# Side-chain chemistry in a nanobody against bleomycin resistance protein

How can one binder cover aromatic and aliphatic side chains while also satisfying the polar groups between them? That is the problem posed by this site on the bleomycin resistance protein of Pseudomonadota. Its strands present tyrosine, isoleucine and phenylalanine near glutamine and glutamate, and an adjoining loop carries histidines and an aspartate.

The target sequence is: MPTVPSRSIAQTVAFYRRLGFVGDAHPHDAGYAILQRGDVELHFFAHPNLDPAACYAGCYIRVGDADALHAAMNVATLPALGIPRLDPVGDKPWGMREFAIVDESGNLIRIGQVIASG

The binder, a nanobody of 120 residues, starts as: EVQLVESGGGVVQPGGSLRLSCAASGFTLRNQAMYWYRQAAGIERELIARIIKGDITAYVDSVKGRFTISRDNSENTMYLQMNSLRAEDTGLYYCAKTVGLIRGRLKEIWGQGTLVTVSS

All structures and effects on binding here are a prediction model's informed guesses, and none has been measured. Residues are numbered sequentially along each chain, without an antibody numbering scheme. Each round is compared with the parent sequence, meaning the best design up to that point.

Round 1. Y35F+G100A alters CDR1 and CDR3. Binder Y35 rests against target H26 and D29 and hydrogen-bonds to D29, while binder G100 only grazes target E41. Association is predicted to be disfavored relative to the parent sequence. The variant has no reliable pose, so its contacts are unknown. Removing the tyrosine hydroxyl or restricting the flexible glycine position could each be responsible.

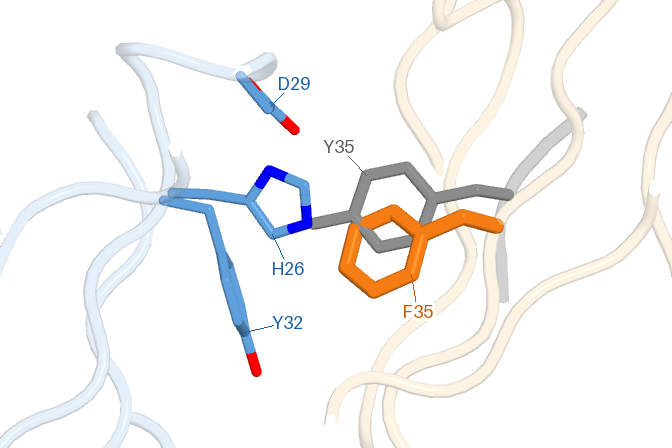
Y35F is shown near target H26, D29 and Y32, with the old side chain gray, the new one orange and target residues blue. Dashes in these pictures mark polar contacts in a single prediction; a bond that most other predictions lack is treated as absent in the text.

Round 2. R50S+T98Y replaces a CDR2 arginine that forms a salt bridge with target D29 and a CDR3 threonine that lightly touches target H26 and I34. The predicted verdict is strongly destabilizing for binding. The binder cannot be placed with confidence. Serine cannot supply the positive charge and tyrosine may be too bulky, but this round does not separate those costs.

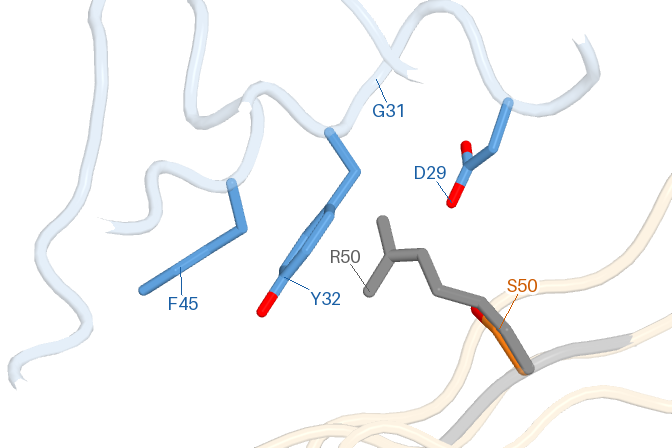
R50S is shown with target D29, G31, Y32 and F45, the variant overlaid on the earlier design's pose.

Round 3. E108H changes a CDR3 glutamate that hydrogen-bonds to target H26. The prediction is a far worse binder. No dependable pose emerges, but a plausible reading is that the target histidine prefers a carboxylate partner to another, mostly neutral, imidazole.

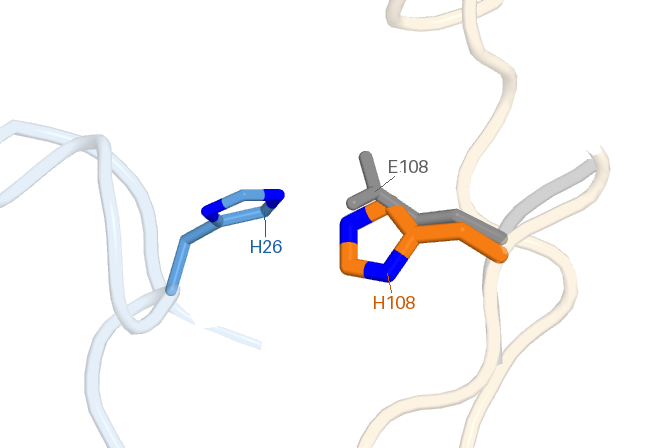
E108H is shown beside target H26.

Round 4. G54F puts an aromatic ring on a CDR2 position that has no consistent contact with the target. With this substitution, the binder is expected to bind more tightly. The new phenylalanine just brushes target T3. It may cover a little surface at the rim, although so light a contact hardly explains the gain. G54F joins the parent sequence.

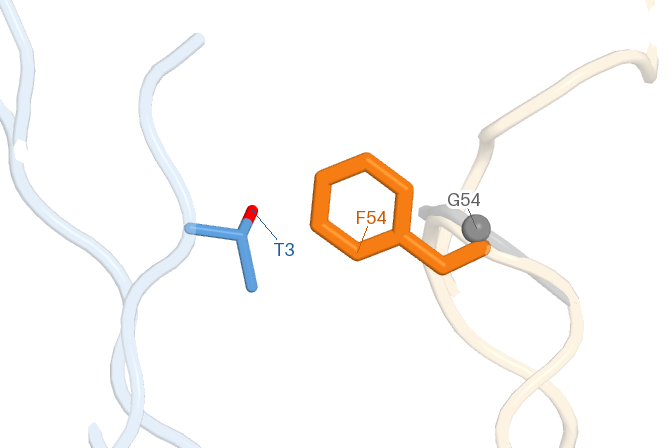
G54F is shown beside target T3.

Round 5. K53I changes the neighboring CDR2 lysine, which lies against target T3. Introducing it raises the predicted affinity. Isoleucine keeps the T3 contact and also meets target F45, which binder I52 and I56 already touch. A branched hydrocarbon probably suits this aromatic patch better than a flexible chain with a charged tip that needs water. K53I is carried forward.

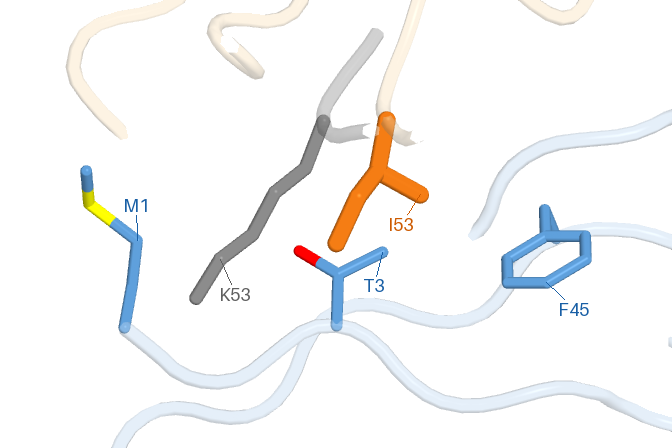
K53I is shown with target M1, T3 and F45.

Round 6. I52V+E108D shortens two binder side chains by one carbon each. I52 sits against target Y32 and F45, and E108 hydrogen-bonds to target H26. The modelled association is less favorable than that of the parent sequence. Valine and aspartate keep the same partners, so no lost contact accounts for the result. Reduced reach may loosen the fit at either position.

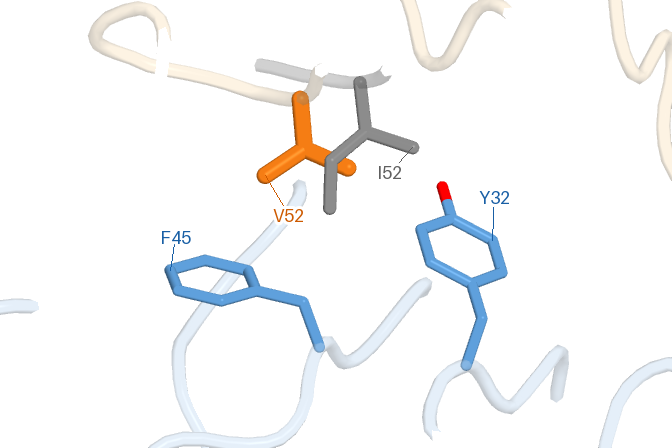
I52V is shown with target Y32 and F45.

Round 7. Y35L exchanges the binder tyrosine that contacts target H26 and hydrogen-bonds to target D29 for an aliphatic residue. The change is computed to be strongly destabilizing for binding. Leucine scarcely reaches H26 and no longer meets D29, and binder A33 loses its contact with target Y32. The long, flat ring seems to fill space against the target loop that leucine cannot.

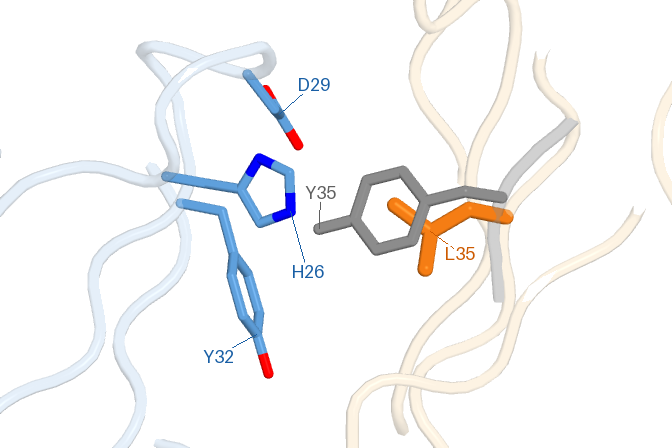
Y35L is shown with target H26, D29 and Y32.

Round 8. T98S+V99Q alters adjacent CDR3 residues with only glancing contacts, T98 with target H26 and I34, and V99 with target M1 and E41. The pair gives a worse binder in the prediction. S98 retains a faint contact with I34 and Q99 with E41, while binder Y35 loses its hydrogen bond to target D29. Both substitutions make the loop more polar, which may matter, but neither is tested alone.

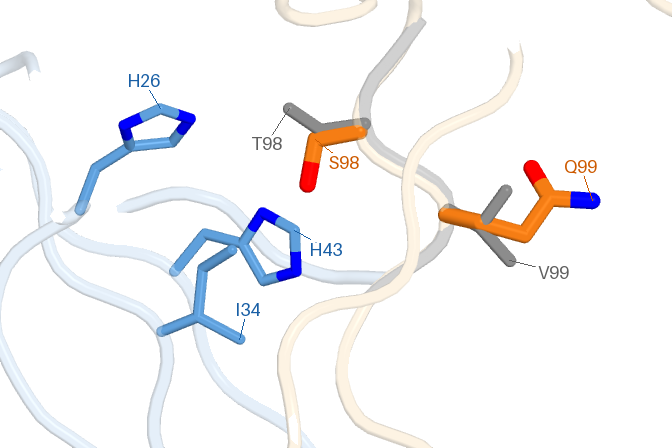
T98S+V99Q is shown with target H26, I34 and H43.

Round 9. R50Y replaces the binder arginine that lies against target D29 and pairs with its charge. The binder is expected to bind much less tightly. Its position on the target is too uncertain to read contacts from. A rigid, neutral ring presumably forfeits the salt bridge and may also fit poorly beside the target loop.

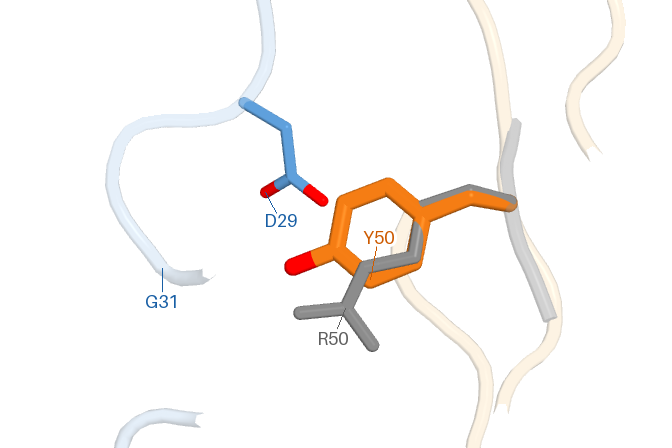
R50Y is shown with target D29 and G31, the variant overlaid on the earlier design's pose.

Round 10. R103M removes the charge of a CDR3 arginine that skims target Q36. Introducing it leaves the predicted affinity about the same. Methionine makes no lasting contact, which suggests that this side chain contributes little to the interface. The parent sequence keeps R103.

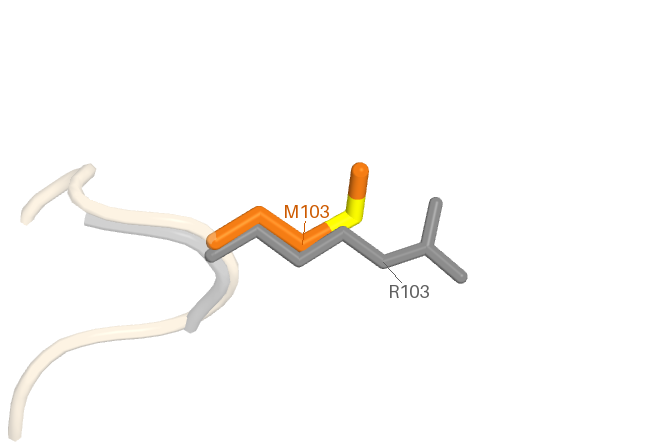
R103M is shown with no target residue close enough to be drawn.

Round 11. T98L+G104A enlarges two CDR3 residues. T98 lightly touches target H26 and I34, and G104 does the same to target V22 and Q36. Predicted association is favored over that of the parent sequence. L98 now nestles against target Y32, I34 and H43, and binder L106 also reaches I34, whereas A104 keeps the same marginal contacts. Binder A33 loses its contact with target Y32, and binder Y35 its hydrogen bond to target D29. Better nonpolar coverage of the strands probably outweighs these losses, though the alanine may contribute too. Both substitutions enter the parent sequence.

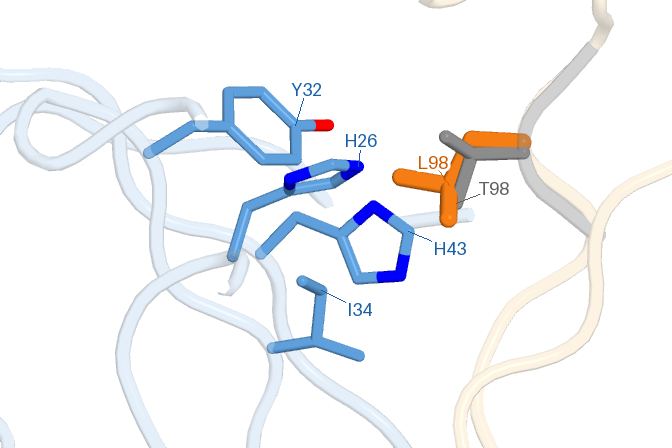
T98L is shown with target H26, Y32, I34 and H43.

Round 12. E108Y offers target H26 a phenol in place of the binder carboxylate that hydrogen-bonds to it. The computed verdict is destabilizing for binding. Tyrosine still hydrogen-bonds to H26, but binder L101 loses its contact with target L35. Taken with the histidine and aspartate variants, this suggests that a hydrogen bond alone is insufficient and that glutamate's combination of charge and length matters.

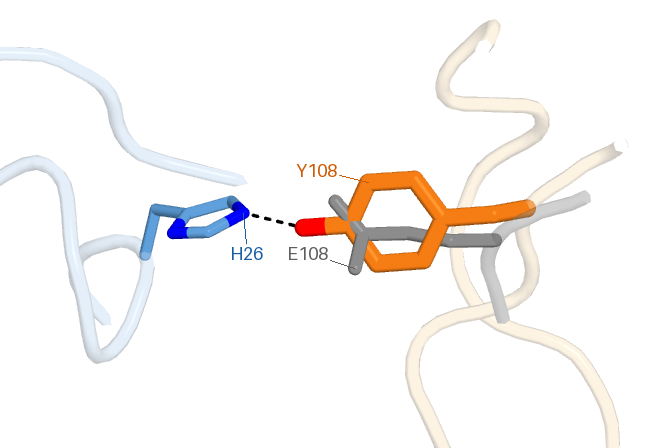
E108Y is shown beside target H26.

Round 13. L106W enlarges a CDR3 leucine that lies across target H26, P27 and I34. The result is predicted to be a worse binder. Tryptophan keeps those partners and adds target A25, Y32 and A33. However, binder L98 loses its packing against target I34 and H43, and binder L101 against target L35. The indole appears to gain its contacts at the expense of its neighbors.

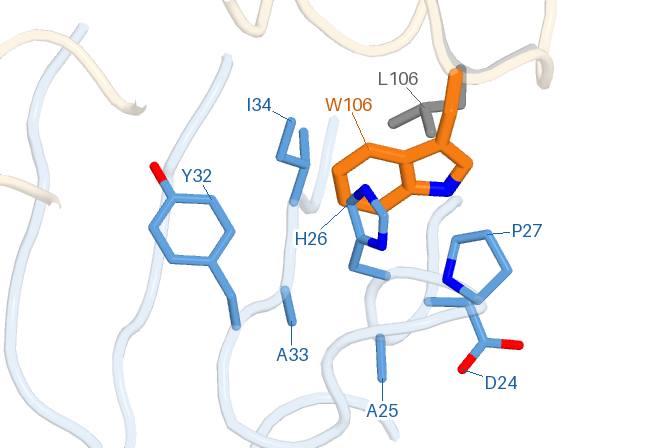
L106W is shown with target residues including A25, H26, P27, Y32, A33 and I34.

Round 14. R50S, now on its own, changes the binder arginine that forms the salt bridge to target D29. With it, the binder is expected to bind less tightly. Serine hardly reaches D29, and binder L106 loses target I34, although binder A33 regains target Y32. The missing charge pair is the likely cost, consistent with every replacement tried here. The drop is smaller than in round 2, but the parent sequence differs, so T98Y cannot be singled out as the reason.

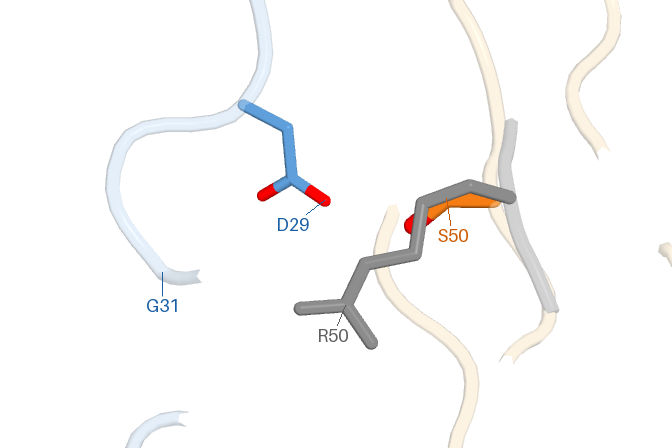
R50S is shown with target D29 and G31.

Round 15. L98W places an indole where the binder leucine meets target Y32, I34 and H43. Introducing it sharply lowers the predicted affinity. W98 spreads over target A25, H26, Y32, A33 and I34 and leaves H43. Binder A33 recovers its contact with target Y32, and binder Y35 and Y37 hydrogen-bond to target D29 and H26, respectively. Yet binder L101 loses its packing against target I34 and L35 and its backbone hydrogen bond to target Q36. The bulk probably pushes that part of CDR3 off the strand.

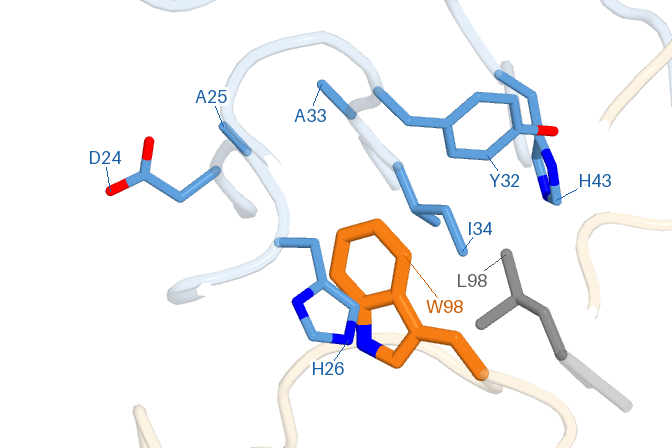
L98W is shown with target residues including A25, H26, Y32, A33, I34 and H43.

Round 16. F54V+L98V shrinks two hydrophobic binder residues. F54 has no persistent target contact in this parent sequence, while L98 sits against target Y32, I34 and H43. Association is predicted to be strongly disfavored. V54 likewise finds no steady partner, and V98 only grazes target H26, Y32 and H43. Binder A33 regains target Y32, and binder Y35 its hydrogen bond to target D29. Valine is plausibly too short at position 98, but F54V may share the cost, since phenylalanine helps in round 4 with very little contact.

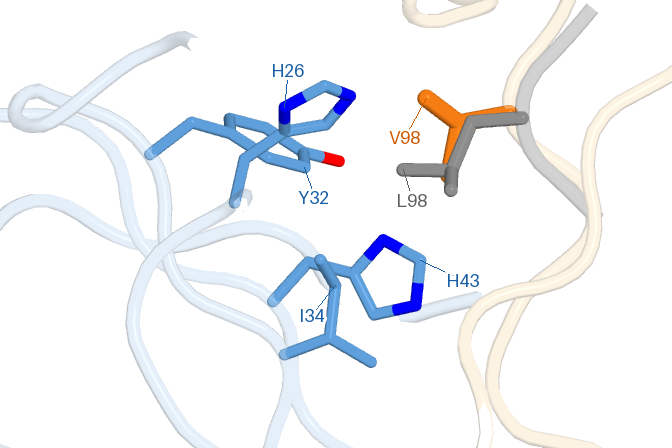
L98V is shown with target H26, Y32, I34 and H43.

The best design overall comes from round 11 and carries K53I+G54F+T98L+G104A. It is predicted to bind far better than the starting nanobody, with moderate confidence in the modelled interface.

Its sequence is: EVQLVESGGGVVQPGGSLRLSCAASGFTLRNQAMYWYRQAAGIERELIARIIIFDITAYVDSVKGRFTISRDNSENTMYLQMNSLRAEDTGLYYCAKLVGLIRARLKEIWGQGTLVTVSS

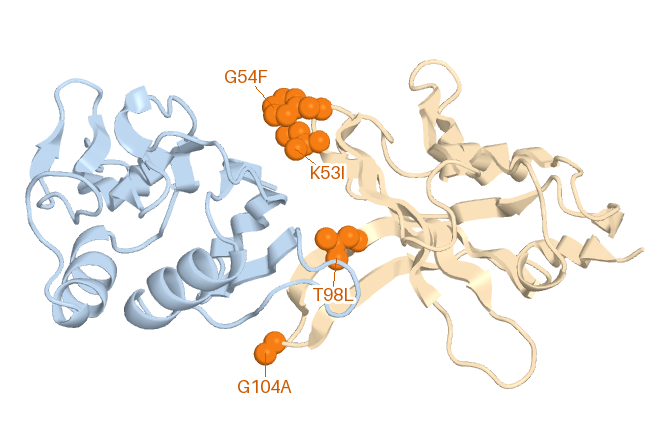
The whole final complex is shown with the target pale blue, the binder pale orange and the side chains that differ from the start as orange spheres.

On the target's strands, the predictions favor medium-sized aliphatic side chains. Binder I52, I53 and I56 gather around target F45, and binder L98 covers target Y32, I34 and H43. Binder L101, never varied here, lies along target I34, L35 and Q36 and makes backbone hydrogen bonds to Q36 and E41. Phenylalanine is favored over glycine at binder position 54, for reasons the contacts leave unclear.

At the target's loop, the predictions favor specific partners: arginine at binder position 50 for target D29, and glutamate at 108 and tyrosine at 35 for target H26. The tyrosine's ring may matter more than its hydrogen bond, which the best design lacks. Leucine at binder position 106 spans loop and strand, while the unvaried framework residues Y37 and L47 rest against target H28.

The changes to avoid, by these predictions, are removing the charge at binder position 50 or 108, trading the ring at 35 for leucine, and placing tryptophan at 98 or 106. Shorter side chains at 52, 98 and 108 also fare poorly, though each is tried only alongside another substitution. Extra contacts seem to help on this surface only when the neighboring CDR3 residues stay seated on the strands.